# Mutating a nanobody against large ribosomal subunit protein uL24

The target was large ribosomal subunit protein uL24 from Betaproteobacteria.

Target sequence: MNKIRTGDEVIVLTGIDKGKIGRVLARVDDSYLVVDGVSQVLRHERPDPHREKEGGIHSKTMPIHQSNVAIFNAGTGKADKVKIRILESGQRVRAYKSTGEEIARSEQ

Starting nanobody, numbered sequentially along the chain: QVQLVESGGGSVQAGGSLRLSCAASGSTFSIIIMGWYRQAPGKQRELVAAITNHGQTKYADFVKGRFTISRDNAKNTVYLQMNSLKPEDTAVYYCKAVSLYGSSPDSETDYWGQGTQVTVSS

Backbone model:
């Protein structure tokens, strides 16, 4: 069971993006995540007439290793850890370690 | 160690505005988040707004666009512009700084200001 899932809000713990918060857009593999607004690089891309591609400066989001992020607890306003909580039903859910509250990515 | 100095609290009538300030000093290089929390009598302290060292902002749902947090990175100072104030906004407002001294959530340290009273009369 992956502790960090797509849709989670995370905060970066190391590197140039330390302190940035973003939502996990995708999991690349068991170790790497794409996080919105994190690990962005600027590239100067040349025009490509064969593909009708306009050139210019573009922002590219690179994957980040999951050890460099932590779940963000909006209730406490800081980084937290994920723990597994067993409900009375026997169902396993992810919870914030500091508060015990269940982690929900999105509810309608 | 981080010290936080708050200012700007006071009394206003409903619909009024106040601007809170919080200046951080000391070992500020490790601060990754600054924010404002409030506590009304008999209630738990709750997040109002937070801003990261990269300028990203978070607001509690009850703010509903009435408050704006901003940061002057050169001065390590955060501001809370509070507009359209309501009596239910009456509380002690606390500045908080979160420092991360390592690469794990276990290395986080919270620093709190002394609190400043905001009173909104109807």
């Amino acid at each position: 069971m992956n502790k960090i899932r797509t849709g989670d809000e995370v905060i970066v713990l190391t590197g140039i993006d330390k302190g940035k918060i973003g939502r996990v857009l995708a999991r690349v593999d068991d170790s790497y995540l794409v996080v919105d607004g994190v690990s962005q690089v600027l590239r100067h891309e040349r025009p490509d007439p064969h593909r009708e591609k306009e050139g210019g400066i573009h922002s590219k989001t690179m994957p980040i290793h999951q050890s460099n992020v932590a779940i963000f607890n909006a209730g406490t306003g800081k980084a937290d850890k994920v723990k597994i909580r067993i409900l009375e039903s026997g169902q396993r859910v992810r919870a914030y370690k500091s508060t015990g509250e269940e982690i929900a990515r999105s509810e309608q | 160690q981080v010290q936080l100095v708050e200012s700007g609290g006071g009394s206003v009538q409903a619909g009024g505005s106040l601007r809170l300030s919080c200046a951080a000093s000391g070992s500020t290089f490790s601060i990754i988040i600054m924010g404002w929390y409030r506590q009304a009598p008999g209630k738990q302290r709750e997040l109002v707004a937070a801003i990261t060292n990269h300028g990203q902002t978070k607001y509690a749902d009850f703010v509903k666009g009435r408050f704006t947090i901003s940061r002057d990175n050169a001065k390590n100072t955060v501001y809370l512009q509070m507009n359209s104030l309501k009596p239910e906004d009456t509380a002690v407002y606390y500045c908080k700084a979160v420092s991360l001294y390592g690469s794990s959530p276990d290395s986080e340290t919270d620093y709190w200001g002394q609190g400043t009273q905001v009173t909104v009369s109807s």

The structures and effects described here are a model's predictions, plausible but untested by experiment.

## Leucine in place of Ile32

The binder's Ile32, in CDR1, packed against the target's Lys18 and Gly19. When leucine was put there, predicted affinity fell sharply from that of the starting design, which remained the running best. The variant had no reliable docked position. The two side chains differ only in where they branch, so shape probably mattered here as much as hydrophobicity.

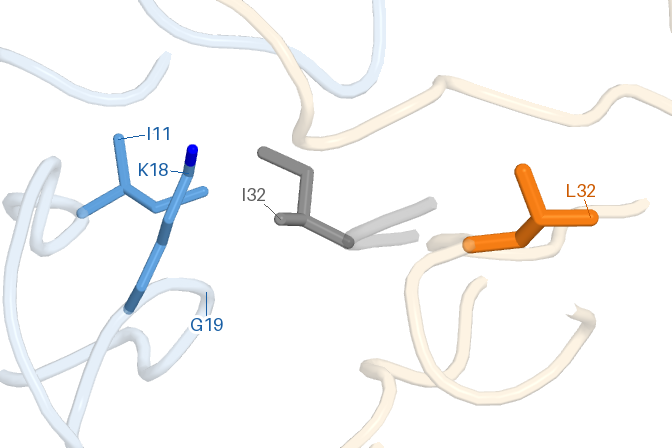
Leucine (orange) in place of Ile32 (gray), with the target's Ile11, Lys18 and Gly19 in blue. The close-ups each come from a single predicted structure, whose polar contacts are dashed; the text goes by what most predictions agree on, which may be fewer bonds.

## Aspartate in place of Ser30

Ser30, also in CDR1, had no lasting contact with the target. Following the mutation, the binder was predicted to bind about as tightly as the running best, and the serine stayed. The aspartate did form a salt bridge with the target's Lys18, but an exposed ion pair may barely repay the water it displaces.

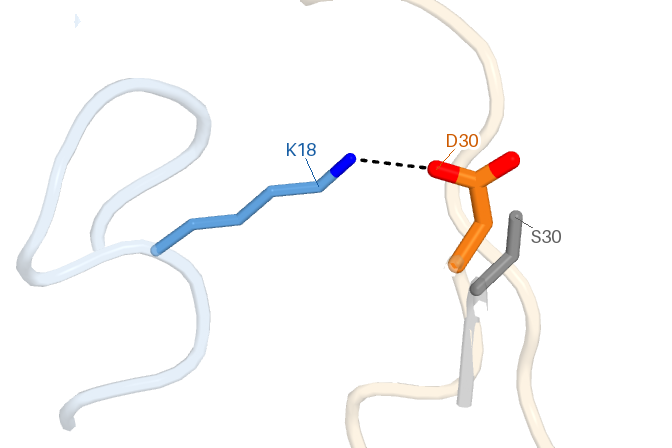
Aspartate in place of Ser30, with the target's Lys18.

## Glutamate in place of Gly102

Gly102 in CDR3 only grazed the target's Leu13 and Lys18. The glutamate variant showed a large loss of predicted affinity and was dropped. The new side chain merely brushed Leu13, while the binder's Pro105 came away from the target's Ala79 and Asp80. Glycine may have allowed a loop conformation that glutamate could not adopt.

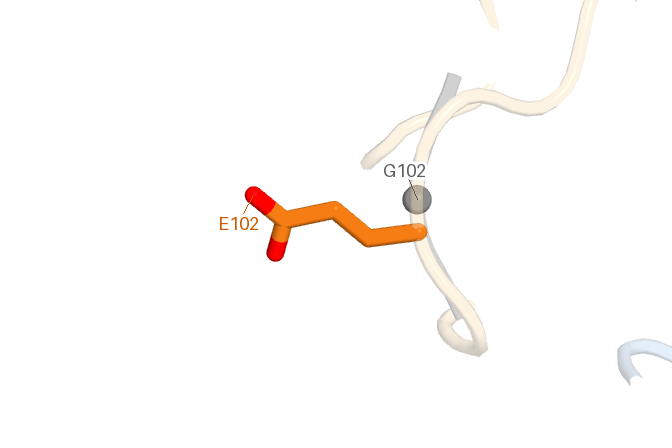
Glutamate in place of Gly102, with no target residue near enough to be drawn.

## Isoleucine in place of Val98

Val98 in CDR3 lay against the target's Lys78. With isoleucine in the binder, predicted affinity rose, and this variant became the running best.

Ile98 kept the same partner, and its extra carbon plausibly covered more of the lysine's hydrocarbon stem. The binder's Lys58 also gained packing against the target's Ile21 and Phe72. There were apparent costs: the binder's Lys96 lost its hydrogen bond to the backbone of the target's Thr76 and sat near the like-charged Lys78, and Pro105 slipped off the target's Ala79 and Asp80.

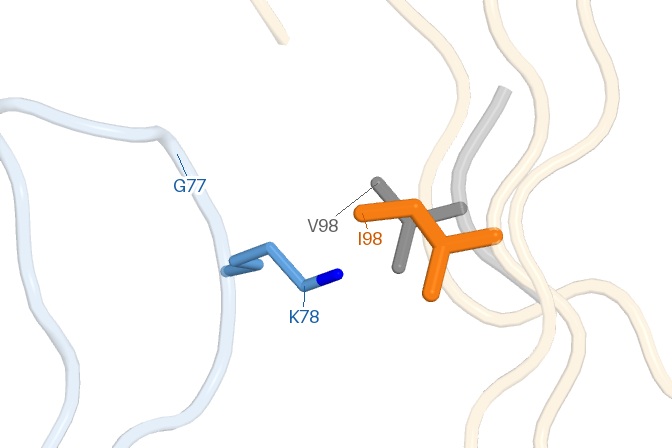
Isoleucine in place of Val98, with the target's Gly77 and Lys78.

## Isoleucine in place of Gln56

Gln56 in CDR2 packed against the target's Lys20 and Ile21 and hydrogen-bonded to the Ile21 backbone. Following the change to isoleucine, the binder was expected to bind far less tightly, so the glutamine was retained. No convincing complex emerged. An isoleucine side chain cannot make that hydrogen bond, and its branching may also have crowded the target's strand.

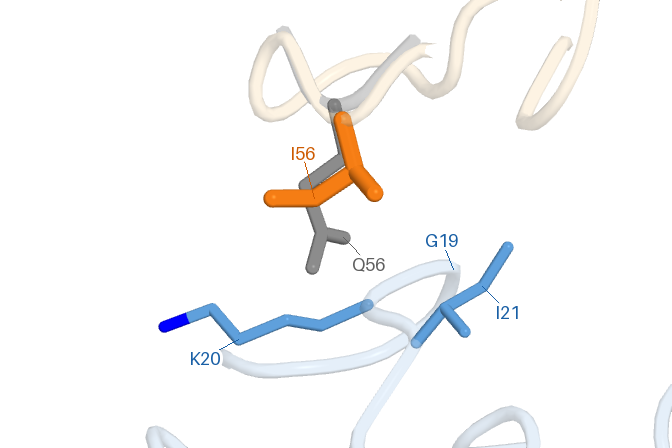
Isoleucine in place of Gln56, laid onto the earlier design's pose, with the target's Gly19, Lys20 and Ile21.

## Asparagine in place of Thr52, arginine in place of Lys58, asparagine in place of Ser103

In CDR2, Thr52 rested on the target's Ile21, and Lys58 paired with its Glu9 while packing against Ile21 and Phe72. Ser103 in CDR3 skimmed the target's Leu13, Thr14 and Ser67. The triple variant gave a gain in predicted affinity and took over as the running best.

Asn52 now hydrogen-bonded to the target's Gly19 backbone, Arg58 kept the Glu9 and Phe72 contacts, and Asn103 packed against Thr14. The binder's His54 added a bond to the target's Asp17 backbone, and Pro105 regained Ala79 and Asp80, although Ile33 and Gln56 lost their packing on the target's Ile11 and Lys20, respectively. Better bonding to the target's backbone is a reasonable explanation, but no single mutation can take the credit.

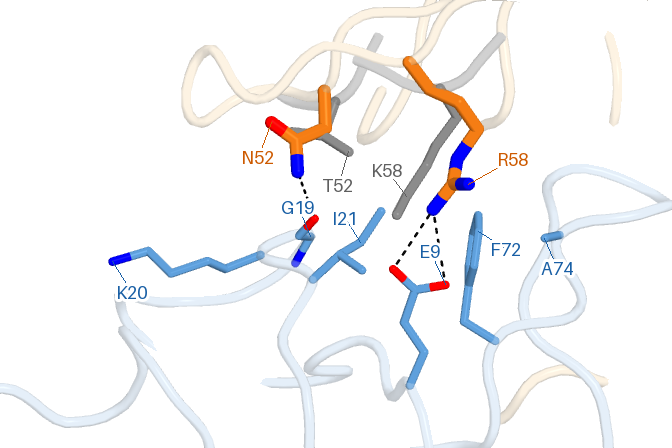
Arginine in place of Lys58 and asparagine in place of Thr52, with the target's Glu9, Gly19, Lys20, Ile21, Phe72 and Ala74.

## Aspartate in place of His54

His54 in CDR2 hydrogen-bonded to the backbone of the target's Asp17 and Lys18 and packed against Asp17, Gly19 and Lys20. When aspartate went in, predicted affinity dropped steeply, and the mutation was discarded. Asp54 held only the Lys20 contact, and the binder's neighbouring Asn53 lost its bond to the Lys18 backbone. Aspartate lacks the ring and the hydrogen-bond donor of histidine, and it may have been repelled by the target's Asp17.

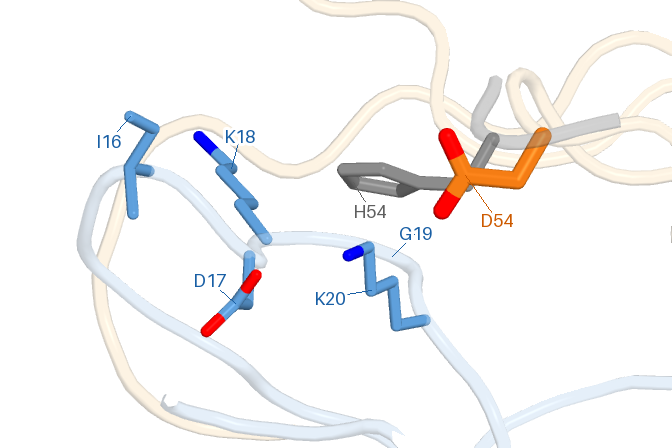
Aspartate in place of His54, with the target's Ile16, Asp17, Lys18, Gly19 and Lys20.

## Glutamine in place of Glu108

Glu108 in CDR3 packed against the target's Lys78 and Ala79 and hydrogen-bonded to the Ala79 backbone. Following this mutation, the binder was predicted to bind more tightly, making it the new running best. The contacts were unchanged and so do not explain the gain. Possibly a neutral amide did the same job at a lower cost in shedding water.

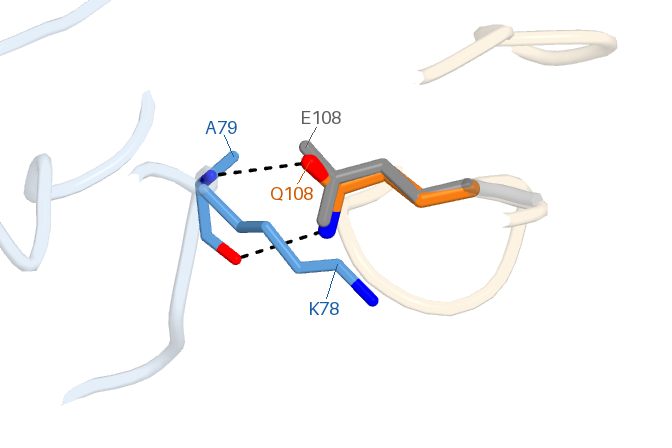
Glutamine in place of Glu108, with the target's Lys78 and Ala79.

## Proline in place of Asp110

Asp110 in CDR3 lay against the target's Lys78 and formed a salt bridge with it. The proline variant brought a loss of predicted affinity and was set aside. Pro110 made no steady contact, and the binder's Arg58 left the target's Phe72. The missing ion pair is the simplest explanation, though proline may also have strained the loop.

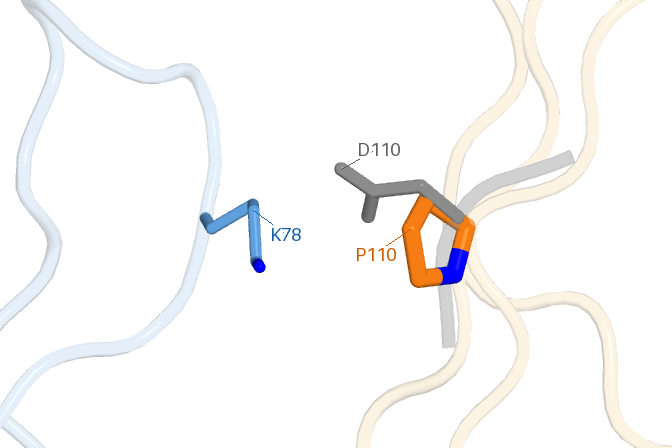
Proline in place of Asp110, with the target's Lys78.

## Asparagine in place of Ile33, asparagine in place of Arg58, alanine in place of Asp110

Ile33 in CDR1 lightly touched the target's Ile11, Phe72 and Gly77. Arg58 packed against Phe72, its salt bridge to Glu9 no longer evident, and Asp110 paired with Lys78. With all three mutations in the binder, predicted affinity fell a long way, and none was kept. The model found no dependable binding position. Losing the Lys78 salt bridge probably contributed, as it seemed to with proline, but the three effects cannot be separated.

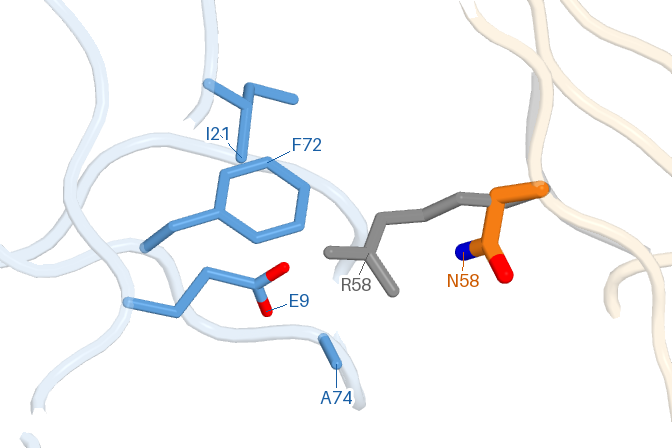
Asparagine in place of Arg58, laid onto the earlier design's pose, with the target's Glu9, Ile21, Phe72 and Ala74.

## Glycine in place of Gln56

Gln56 still packed against the target's Ile21 and bonded to its backbone. Following the change to glycine, the binder was expected to bind less tightly, and the running best stood. Gly56 had no stable contact, the binder's Asn52 lost its bond to the target's Gly19, and His54 traded the target's Asp17 backbone for that of Ile16. Since isoleucine also fared poorly, the glutamine's amide probably helped hold CDR2 in register.

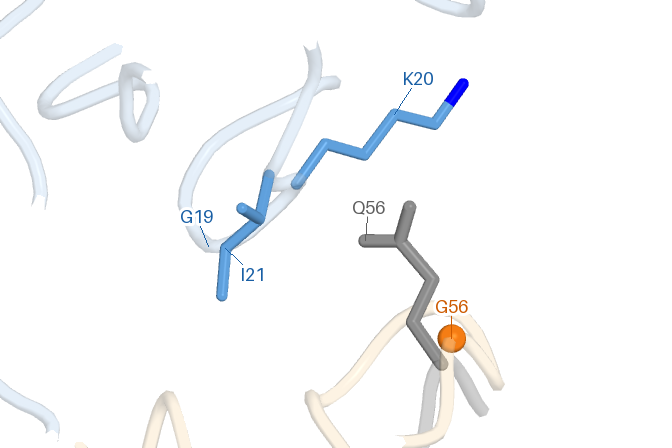
Glycine in place of Gln56, with the target's Gly19, Lys20 and Ile21.

## Tryptophan in place of Gln108

Gln108 lay against the target's Lys78 and Ala79, hydrogen-bonded to the Ala79 backbone. This variant produced a large predicted loss of affinity and went no further. Tryptophan kept the packing and reached the target's Ile11, but the hydrogen bond vanished. The binder's Pro105 and Asp110 also stopped packing against the target's Ala70 and Lys78, respectively. The site seemed to suit a slim polar side chain better than a bulky ring.

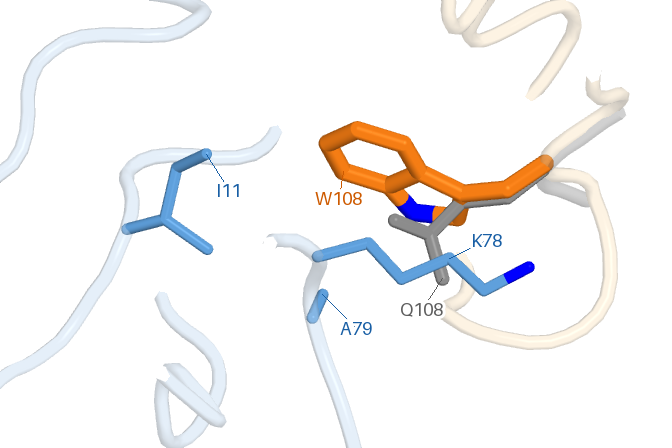
Tryptophan in place of Gln108, with the target's Ile11, Lys78 and Ala79.

## Phenylalanine in place of Ile32, glutamate in place of Lys96, histidine in place of Asn103

Ile32 packed against the target's Lys18 and Gly19. In CDR3, Lys96 just brushed the target's Thr76 and Lys78, and Asn103 by now only grazed its Leu13. When these mutations were put in together, predicted affinity fell heavily, and the variant was rejected. It could not be docked with confidence. Phenylalanine is a natural suspect, given that even leucine was poorly tolerated at position 32, but it was never tried alone.

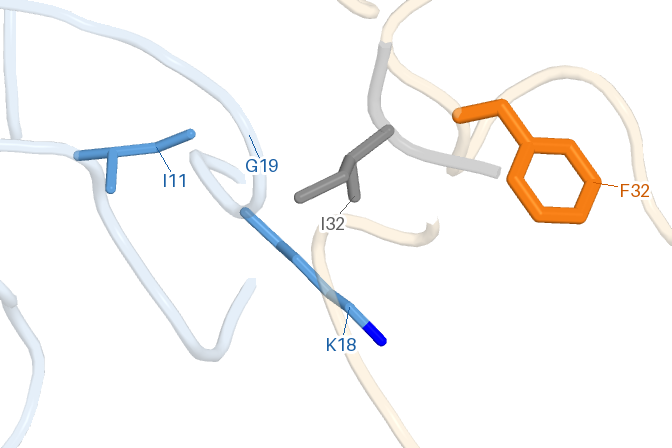
Phenylalanine in place of Ile32, laid onto the earlier design's pose, with the target's Ile11, Lys18 and Gly19.

## Aspartate in place of Ile32, leucine in place of Ile33, glutamate in place of Pro105

Ile32 sat on the target's Lys18 and Gly19, Ile33 skimmed its Ile11, Phe72 and Gly77, and Pro105 in CDR3 nestled against its Ala70, Ala79, Asp80 and Lys81. Following these mutations, the binder was predicted to bind much less tightly, and none was carried forward.

Asp32 formed a salt bridge with Lys18, Leu33 packed against Ile11, and the framework's Tyr37 and Leu47 engaged the target's Thr76 and Gly77. However, Glu105 barely reached Lys81, the binder's Asp106 lost its salt bridge to that lysine, and Asn53 and His54 lost bonds to the target's backbone. The new contacts apparently could not offset the loosening of CDR2 and CDR3, whichever mutation caused it.

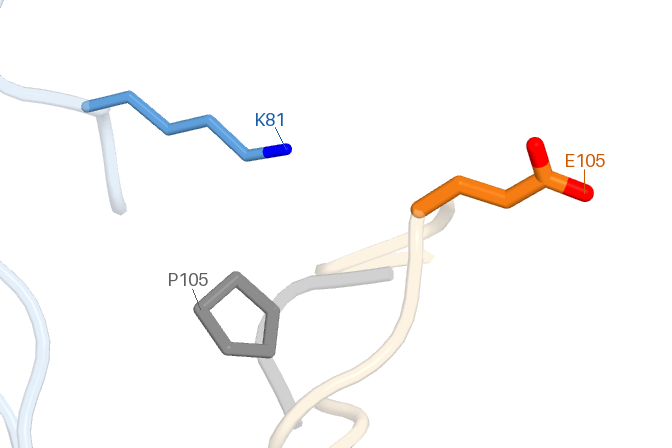
Glutamate in place of Pro105, with the old binder laid onto the new pose and the target's Lys81 shown.

## Isoleucine in place of Asp106

Asp106 in CDR3 formed a salt bridge with the target's Lys81. The isoleucine variant suffered a large loss of predicted affinity, so the aspartate stayed. Ile106 packed against the target's Leu13 instead, and the binder's Pro105 came away from the target's Ala70, Ala79 and Asp80. The ion pair had probably helped hold the proline in its seat.

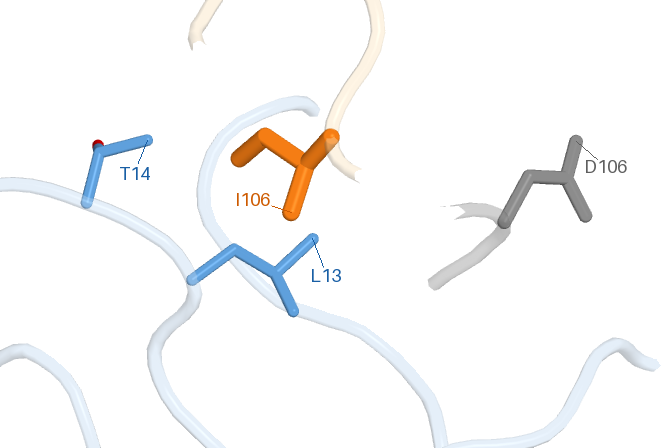
Isoleucine in place of Asp106, with the old binder laid onto the new pose and the target's Leu13 and Thr14 shown.

## Arginine in place of Leu100

Leu100 in CDR3 packed against the target's Leu13 and Lys18, and its backbone hydrogen-bonded to Lys18. When arginine was put there, predicted affinity dropped greatly, and the leucine was kept. The variant settled into no credible complex. A positive charge was likely unwelcome between a hydrophobic side chain and a lysine.

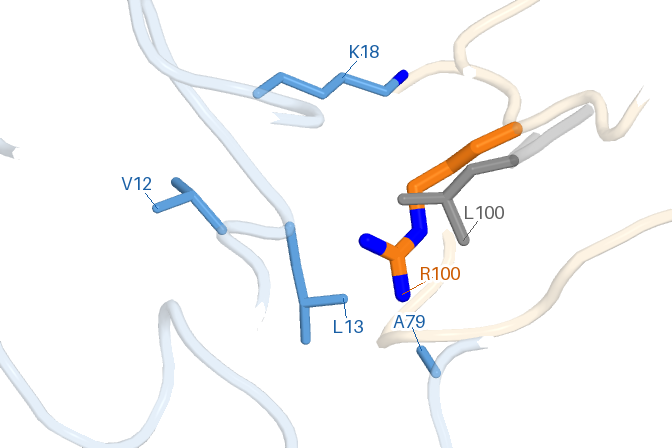
Arginine in place of Leu100, laid onto the earlier design's pose, with the target's Val12, Leu13, Lys18 and Ala79.

## Threonine in place of Ser104

Ser104 in CDR3 made only glancing contact with the target's Leu13 and Lys81. Following the mutation, the binder was expected to bind about as tightly as the running best, which was left unchanged. Thr104 just grazed Leu13, so the added methyl group seemingly had little to pack against.

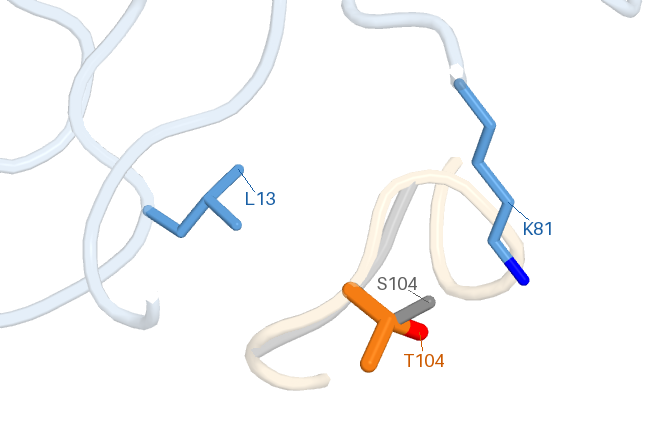
Threonine in place of Ser104, with the target's Leu13 and Lys81.

## What the target wanted from a binder

The best design overall carried Asn52, Arg58, Ile98, Asn103 and Gln108. It had a confidently modelled interface and was predicted to bind far more tightly than the starting nanobody.

Final sequence: QVQLVESGGGSVQAGGSLRLSCAASGSTFSIIIMGWYRQAPGKQRELVAAINNHGQTRYADFVKGRFTISRDNAKNTVYLQMNSLKPEDTAVYYCKAISLYGNSPDSQTDYWGQGTQVTVSS

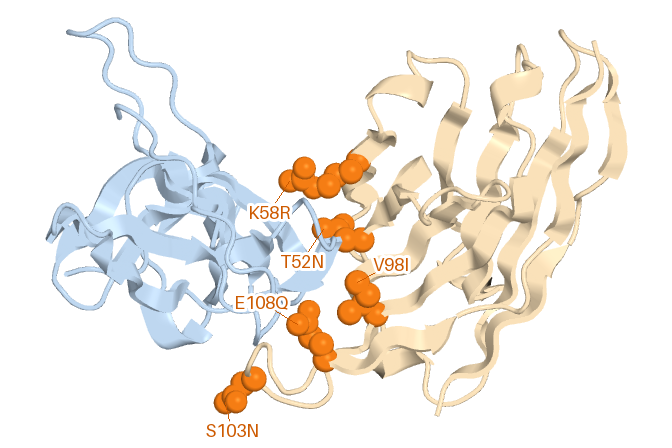
The final complex, with the target in pale blue, the binder in pale orange and the side chains that differ from the start as orange spheres.

Along the target's stretch from Asp17 to Ile21, the predictions favored polar side chains able to hydrogen-bond to the backbone, as the binder's Asn52, Asn53, His54 and Gln56 did. Beside them, the binder's Ile32 and Leu100 supplied closely fitted hydrophobic packing around the target's Lys18, and Arg58 rested on its Phe72.

From the target's Lys78 to Lys81, they favored isoleucine at binder position 98, proline at 105 and a neutral amide at 108, with aspartates at 106 and 110 to pair with Lys81 and Lys78.

The changes predicted to weaken binding were reshaping Ile32, putting a charge at binder position 54, 100 or 102, removing the amide at 56, adding bulk at 108 and giving up either CDR3 salt bridge. New contacts were no guarantee of a predicted gain, particularly when they came at the expense of hydrogen bonds to the target's backbone.